User: What chemical problem does this site on a Bacillales peptidyl-tRNA hydrolase pose for a nanobody?

The target sequence is: MTAPTRDIVQYYIVNTELGMSPGKIAAQVAHAATTMTLHCLLNDKSSHAVFQAWLNAGQKKIVLQGTEADLLRLSGEGYLSIRDAGHTEIPSGSLTVVVLPPADKEELRQVVGSFKLL

The starting nanobody is: QVQLVESGGGLVQAGGSLRLACIASGRNVSKYNMAWFRQAPGKEREFVAAINGDDGSTYYGESVKGRFTISRDNAKNTVYLQMNRLKPEDTAVYFCAAGPFVFLGGILYGDANFWGQGTQVTVSS

Here is the predicted structure of the unmutated complex.
């Protein structure tokens, strides 16, 4: 019997109330992924071991759907938030994605367990 | 749940100095990056200075580099902005901001989660 392998994942919560097209959602999630990666590498040295383990395991990402209220609540808890800067299909400054740092999936159950897959 | 309160604003003559303070309260405030922004009437909000919560590295906007200094007192959960050689162009409402945002190459990426109400700085000629 072997010890369970930790399931390290990165969650994204997308604001589905904005009516974003699939392409816009993909771009906003990519923006969130880039910004979170920079945060982990440059601003949070304590996360480096978990971050490296996540990369080595294939950098699993899970995209969930949330409401505006959900994203505002998560932002108020201090999670990295992405607002659209552009003049596109949604209002400027709209809260599009909240992204969590890579972490053990079980540890994140209380934070994201109620959200559905996108 | 995080609150930021600015103080230290006021009226000062050109060439003078002011020191702004931002007191942070709430959960995990010591780990957030902190920044100062300013906004003059009719203009867009402008990045002024930032300090990294992890290692204390500092970053400055080009218009204030060499004149302003950001510092942090973790025991008091307070971030300061020392503003020297003030110019009329520095007149603005100054805002404190906090969050897990990123600085790279002097540019801020990501949005601040928490903002103060602002403090007015007016520099007379």
């Amino acid at each position: 019997m072997t010890a369970p392998t930790r399931d390290i994942v990165q969650y994204y919560i997308v604001n589905t109330e904005l009516g974003m097209s699939p392409g816009k959602i993909a771009a906003q999630v990519a923006h969130a992924a880039t910004t979170m990666t920079l945060h982990c590498l440059l601003n949070d040295k304590s996360s480096h071991a978990v971050f490296q383990a996540w990369l080595n395991a294939g950098q699993k990402k899970i995209v969930l759907q949330g409401t505006e209220a959900d994203l505002l609540r998560l932002s108020g808890e201090g999670y990295l938030s992405i607002r659209d800067a552009g003049h596109t299909e949604i209002p400027s400054g709209s809260l599009t994605v909240v992204v969590l740092p890579p972490a053990d999936k079980e540890e994140l159950r209380q934070v994201v367990g109620s959200f559905k897959l996108l | 749940q995080v609150q930021l309160v600015e103080s230290g604003g006021g009226l000062v003559q050109a060439g003078g100095s002011l020191r702004l303070a931002c007191i942070a309260s709430g959960r995990n405030v010591s780990k957030y990056n902190m920044a100062w922004f300013r906004q003059a009437p009719g203009k867009e909000r402008e990045f002024v200075a930032a300090i990294n919560g992890d290692d204390g590295s500092t970053y400055y906007g080009e218009s204030v580099k060499g004149r302003f200094t950001i510092s942090r007192d973790n025991a008091k959960n307070t971030v300061y902005l020392q503003m020297n050689r003030l110019k009329p162009e520095d007149t603005a409402v100054y805002f404190c901001a906090a969050g897990p945002f990123v600085f790279l190459g002097g540019i801020l990426y990501g949005d601040a989660n928490f903002w103060g109400q602002g403090t007015q700085v007016t520099v007379s000629s």

Advisor: A binder has to cover greasy side chains while satisfying the polar groups among them. On the target, a helix presents L38 and L42 beside H39 and N43, followed by the charged D44 and K45. A second stretch, S75 to R83, offers exposed backbone for hydrogen bonding. Numbering is sequential along each chain, with no antibody scheme. All structures and binding changes here are computed, and none has been checked by measurement.

User: What happens if the nanobody takes N52R, D54S and G110P?

Advisor: Predicted affinity falls sharply. In CDR2, D54 originally rests against target N43 and K45 and hydrogen-bonds to the K45 backbone, while N52 and CDR3's G110 only graze the target. The mutant has no reliable modelled placement, so its new contacts are unknown.

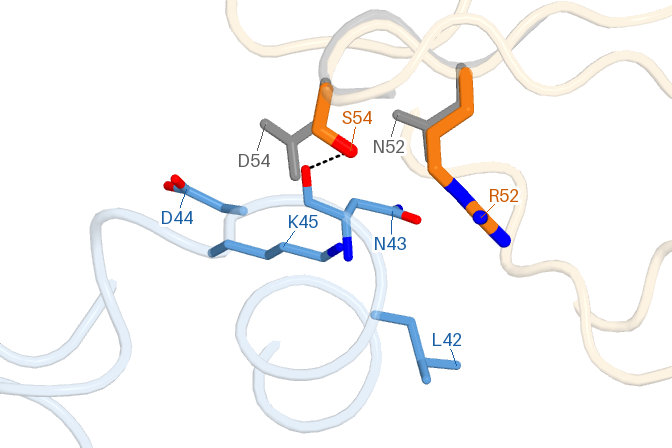
D54S and N52R near target L42 to K45, with old side chains gray, new ones orange and target residues blue. Only one of the repeated predictions is pictured each time, with dashes for its possible hydrogen bonds; the text follows the consensus of the predictions, so the two can differ.

User: And N33I, G110L and F114V?

Advisor: This is a large predicted loss, again without a dependable binding arrangement. CDR3's F114 lies against target G76 and G78, and valine may be too small to cover that surface. N33 in CDR1, which brushes target N43, and G110 change too, so the blame is unclear.

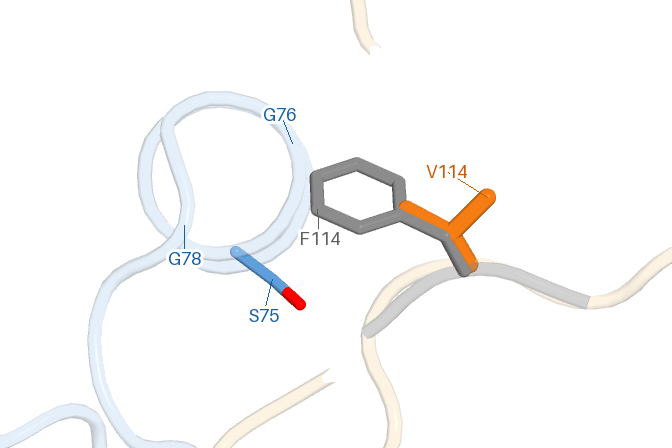
F114V overlaid on the working design's pose, near target S75, G76 and G78.

User: What about D54G, P100T and N113D?

Advisor: The mutant is expected to be a much weaker binder, with no clear docking position. In CDR3, P100 touches target L80 and bonds to H39 through its backbone, while N113 bonds to the backbone of target S75 and Y79. Aspartate lacks asparagine's hydrogen-bond donor, which may matter, though D54's contacts are also at stake.

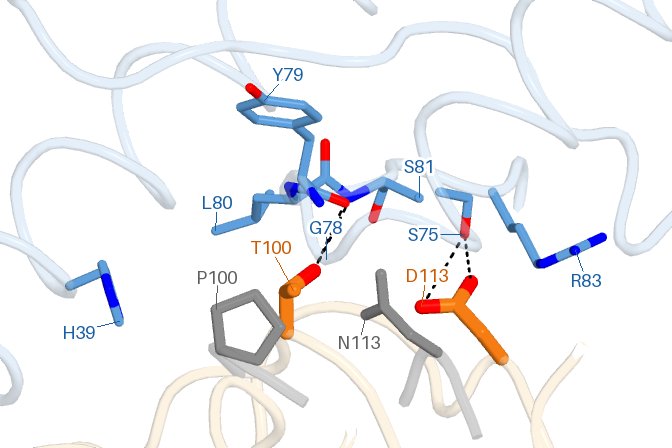
P100T and N113D with target H39, S75, Y79 and L80.

User: How do N52D, F101L and F114W fare?

Advisor: Predicted affinity rises, and this becomes the working design. W114 keeps the contact with target G76 and G78, reaches E77, and hydrogen-bonds to the G76 backbone, which a phenyl ring cannot do. Binder R27 and Y32 gain bonds to the target's E77 backbone, although binder D111 loses its backbone bond with target R83. Positions 52 and 101 remain peripheral. Tryptophan is a plausible contributor, but is not isolated.

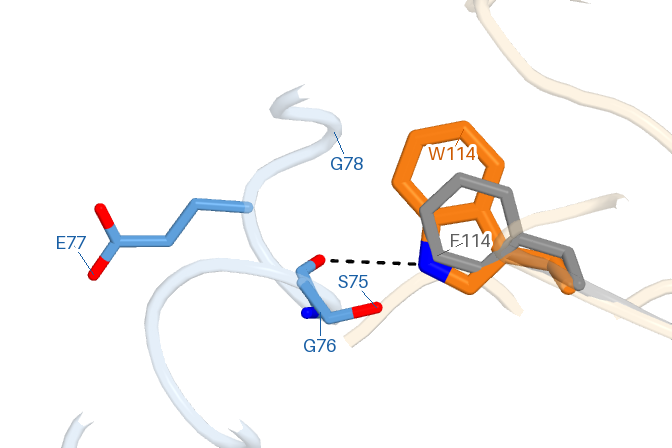
F114W beside target S75 to G78.

User: Suppose we make Y32F, D52N and W114F.

Advisor: Predicted affinity is about the same, and the working design stays. CDR1's F32 still touches target G78, and N52 remains marginal. Yet the bonds from binder positions 27, 32 and 114 to the target's G76 and E77 backbone disappear, suggesting they are dispensable here.

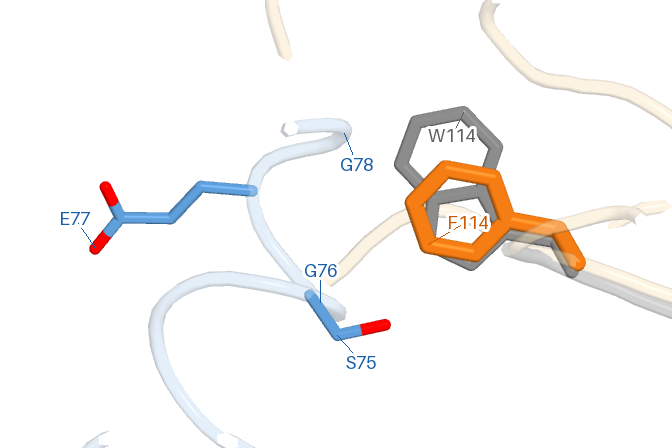
W114F beside target S75 to G78.

User: What do Y32N, D55E and P100E do?

Advisor: They are predicted to destabilize the complex. N32 loses tyrosine's hold on target E77 and G78. CDR2's E55 preserves the salt bridge to target K45, and E100 still bonds to H39 and touches L80. Losing the aromatic ring or proline's rigidity could explain the drop.

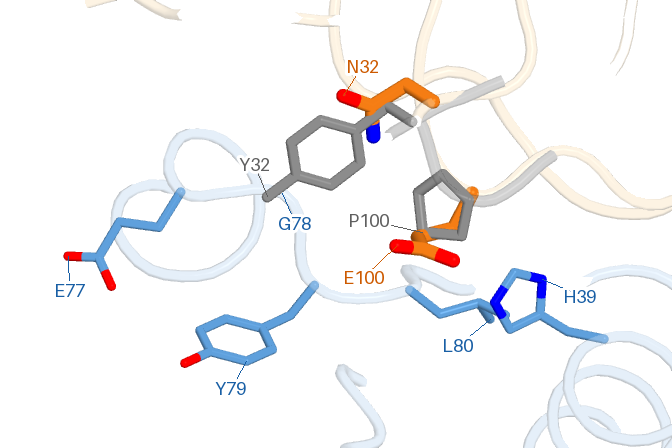
P100E and Y32N with target H39 and E77 to L80.

User: And L101H, F103M and D111E, all in CDR3?

Advisor: Predicted affinity drops steeply. Beforehand, L101 skims target H39 and N43, F103's backbone bonds to N43, and D111 forms a salt bridge with R83. Glutamate keeps the charge but lengthens the reach. With no trustworthy model of the mutant complex, the cause stays open.

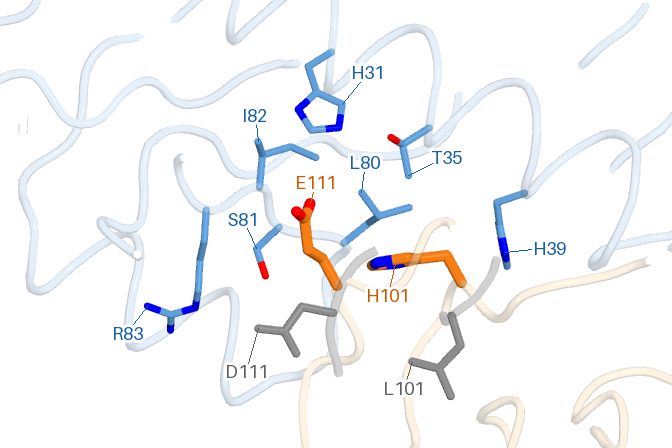
D111E and L101H with target T35, H39, L80 and R83.

User: What follows from D54S, V102S and F103T?

Advisor: A large predicted loss, with no settled placement. CDR3's V102 nestles against target L38 and H39, where a polar serine probably fits poorly. D54S removes a negative charge near target D44, but any relief is not enough for this combination.

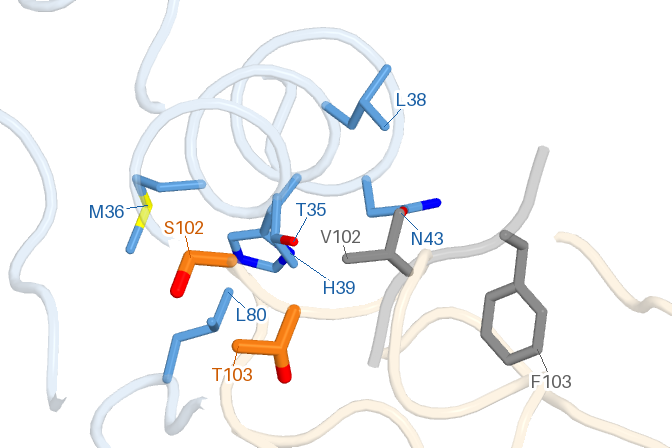
V102S and F103T overlaid on the working design's pose, near target L38, H39 and N43.

User: How about D52N, L101I and F103Y?

Advisor: Predicted binding is essentially unchanged, so nothing is carried forward. N52 and I101 stay at the fringe of target N43. Y103 loses the backbone bond to N43 and merely brushes L42. Binder P100 loses its bond to target H39, while binder L104 regains contact with target L38, perhaps compensating.

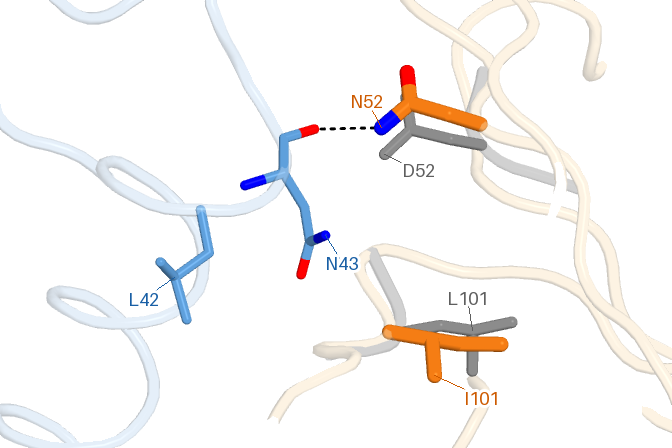
D52N and L101I near target L42 and N43.

User: And F103Y together with D54A and V102A?

Advisor: That mutant is expected to bind far more weakly, and no convincing complex emerges. F103Y was just tolerated, which points toward the alanines. They may leave too little side chain against target L38 and H39 at position 102, or against D44 and K45 at position 54.

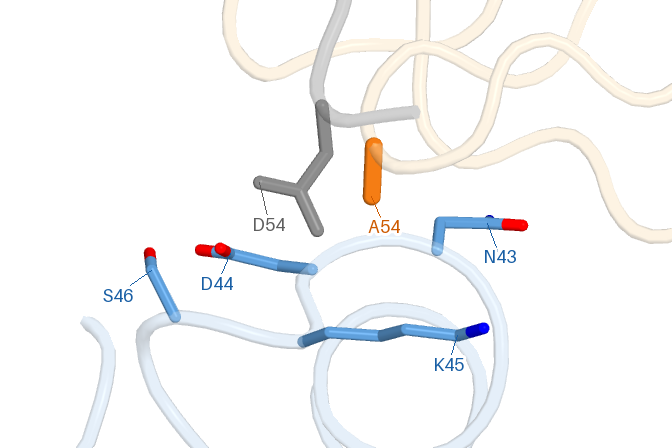
D54A beside target N43 to S46.

User: What about D52N, D55G and L104D?

Advisor: Predicted affinity holds roughly level, leaving the working design in place. G55 gives up the salt bridge to target K45, while N52 settles against N43. In CDR3, D104 touches target L42 as leucine did. Neither that salt bridge nor a greasy residue at 104 appears essential.

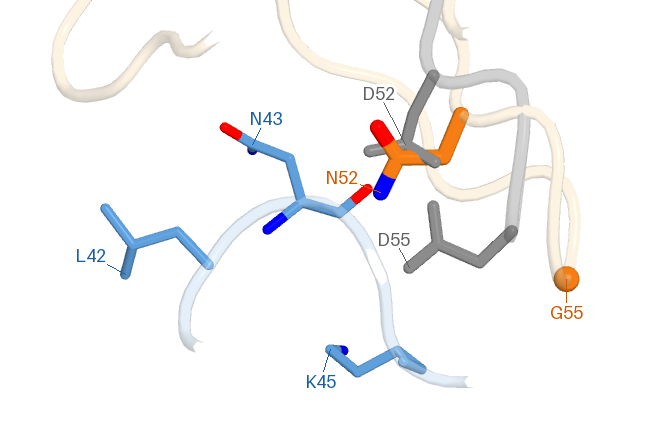
D52N and D55G with target L42, N43 and K45.

User: What if we try D55E, Y59L and N113V?

Advisor: These are predicted to destabilize the complex severely, and its geometry is unresolved. E55 kept its salt bridge earlier, and CDR2's Y59 only grazes target N43. Suspicion falls on V113, whose side chain cannot hydrogen-bond to the target's S75 and Y79 backbone.

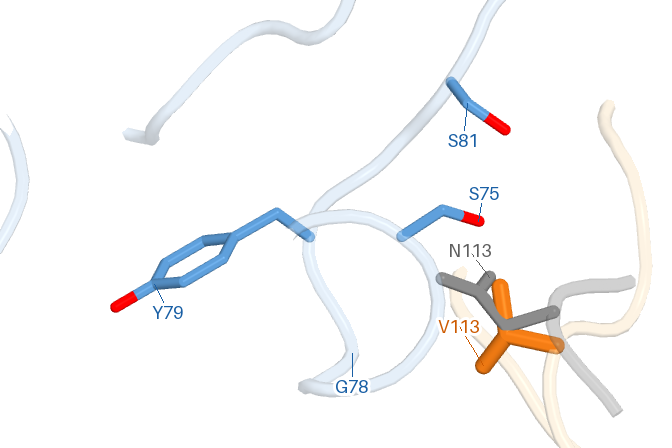
N113V with target S75, G78, Y79 and S81.

User: And F103M, L104P and N113S?

Advisor: Predicted affinity falls a long way, without a credible docked structure. Serine may be too short to bridge target S75 and Y79 as asparagine does. Proline at 104 could also bend CDR3 where it meets target L42 and N43.

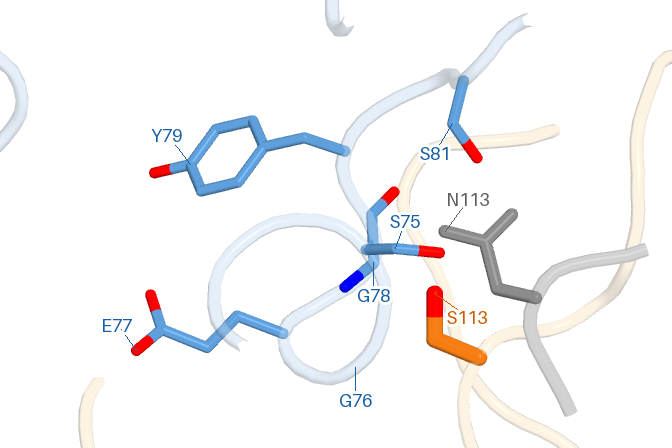
N113S with target S75 to Y79 and S81.

User: How do D52R, V102I and F103I turn out?

Advisor: The mutant is expected to be a stronger binder and becomes the working design. Where D52 hardly made contact, the longer R52 hydrogen-bonds to target N43 and the L42 backbone. I102 keeps valine's place against target L38 and H39. I103 loses the backbone bond to N43, but binder N33 and L101 now bond to that target residue, while binder Y32 loosens from target E77 and G78. The richer bonding around N43 may explain the gain.

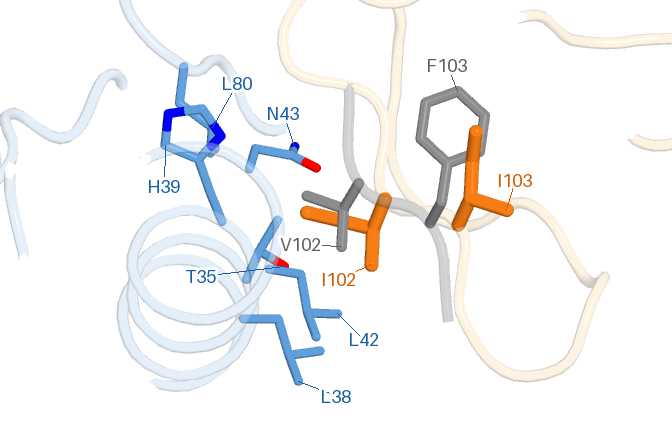
V102I and F103I with target L38, H39, L42 and N43.

User: What about Y32F, D54S and L101F?

Advisor: They are predicted to stabilize the complex, and all are carried forward. F32 sits against target G78, which tyrosine was only brushing. S54 meets target N43, whereas aspartate had been skimming L42, and F101 keeps the backbone bond to N43. Binder I102 also reaches target T35, and P100's backbone bonds to H39. R52 and S54 both appeared in the first mutant, so its predicted loss may reflect G110P or the different surrounding residues.

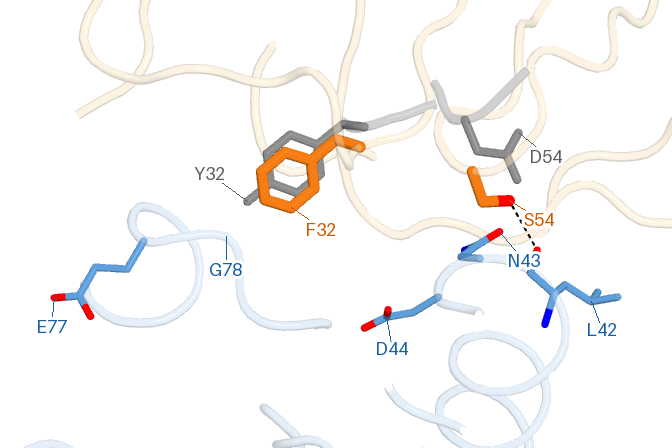
D54S and Y32F with target L42 to D44, E77 and G78.

User: And L108P, G110P and W114F?

Advisor: This brings a large predicted loss. F114 gives up the bond to target G76 and contact with E77, and binder S54 leaves target N43. W114F was tolerated earlier, however, so contacts explain little. Positions 108 and 110 have no lasting target contact before or after, but prolines there may distort CDR3.

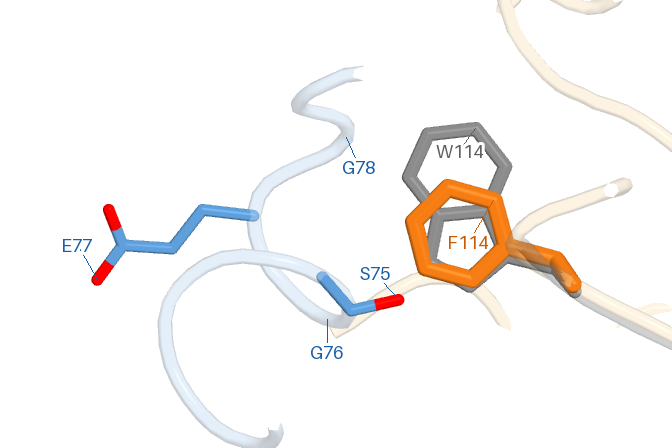
W114F beside target S75 to G78.

User: What comes of N33T, I102Y and I103V?

Advisor: Predicted affinity falls heavily. T33 loses asparagine's bond to target N43, and V103 loses its faint touch on L42. Y102 lies against target L38 and L42, abandoning T35 and H39, while binder P100 loses its backbone bonds to H39 and N43. The bulky ring may be displacing the loop.

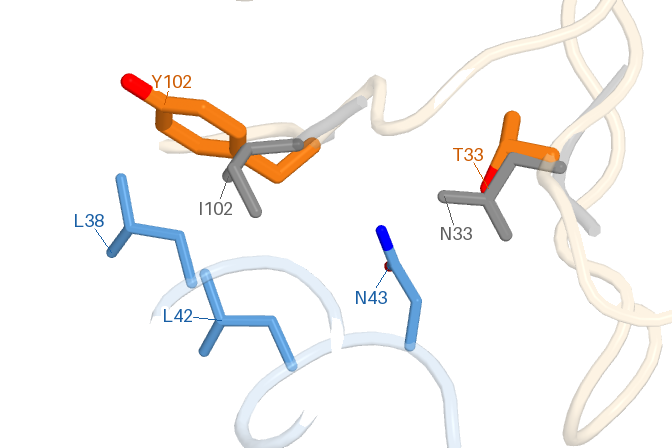
I102Y and N33T near target L38, L42 and N43, with the earlier binder overlaid on the mutant's pose.

User: And S54T, L104Y and N113Y?

Advisor: A much weaker binder is expected, with no reliable placement. The original residues touch target N43, L42 and G78, respectively, and each replacement adds bulk. Tyrosine at 113 probably cannot reproduce asparagine's compact bonding to the target backbone.

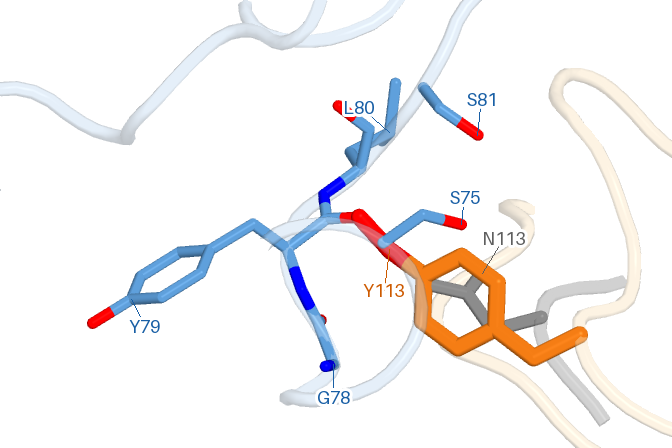
N113Y with target S75 and G78 to S81.

User: Which design comes out best overall?

Advisor: The working design, which differs from the start by Y32F, N52R, D54S, V102I, F103I and F114W. It is predicted to bind far better than the starting nanobody, though its modelled interface is only moderately certain.

Its sequence is: QVQLVESGGGLVQAGGSLRLACIASGRNVSKFNMAWFRQAPGKEREFVAAIRGSDGSTYYGESVKGRFTISRDNAKNTVYLQMNRLKPEDTAVYFCAAGPFIILGGILYGDANWWGQGTQVTVSS

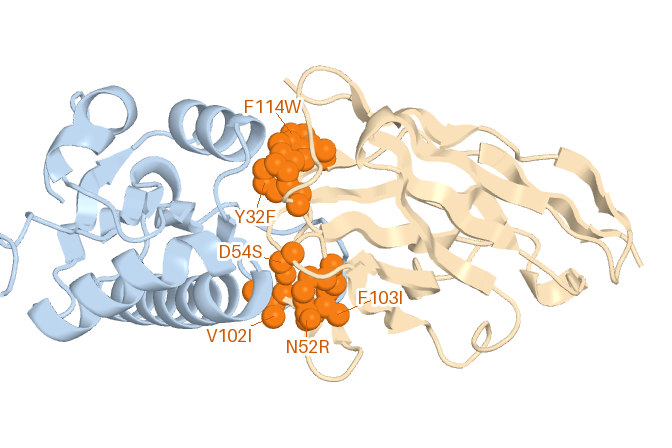
The whole final complex, with the target pale blue, the binder pale orange and side chains that differ from the start as orange spheres.

User: So what does this target want from a binder?

Advisor: The predictions favor a grip on both parts of the site, although mutations always came in groups, so individual preferences are inferences. On the helix, they favor a medium, branched hydrophobic residue at binder position 102 against target T35, L38 and H39. Around target N43, they favor the binder's polar N33 and S54 and the backbone of P100 and F101. R52 accompanies a predicted gain, though its bonds do not persist in the final model.

On the other stretch, they favor binder N113 bonding to the target's S75 and Y79 backbone, with aromatic rings at binder positions 32 and 114 over target G76 to G78. Binder D111 stays beside target R83, while positions 55, 103 and 104 allow some variety.

The changes to avoid are those seen only in predicted losses: replacing N113, P100 or G110, putting a tiny or bulky residue at 102, and adding prolines to CDR3.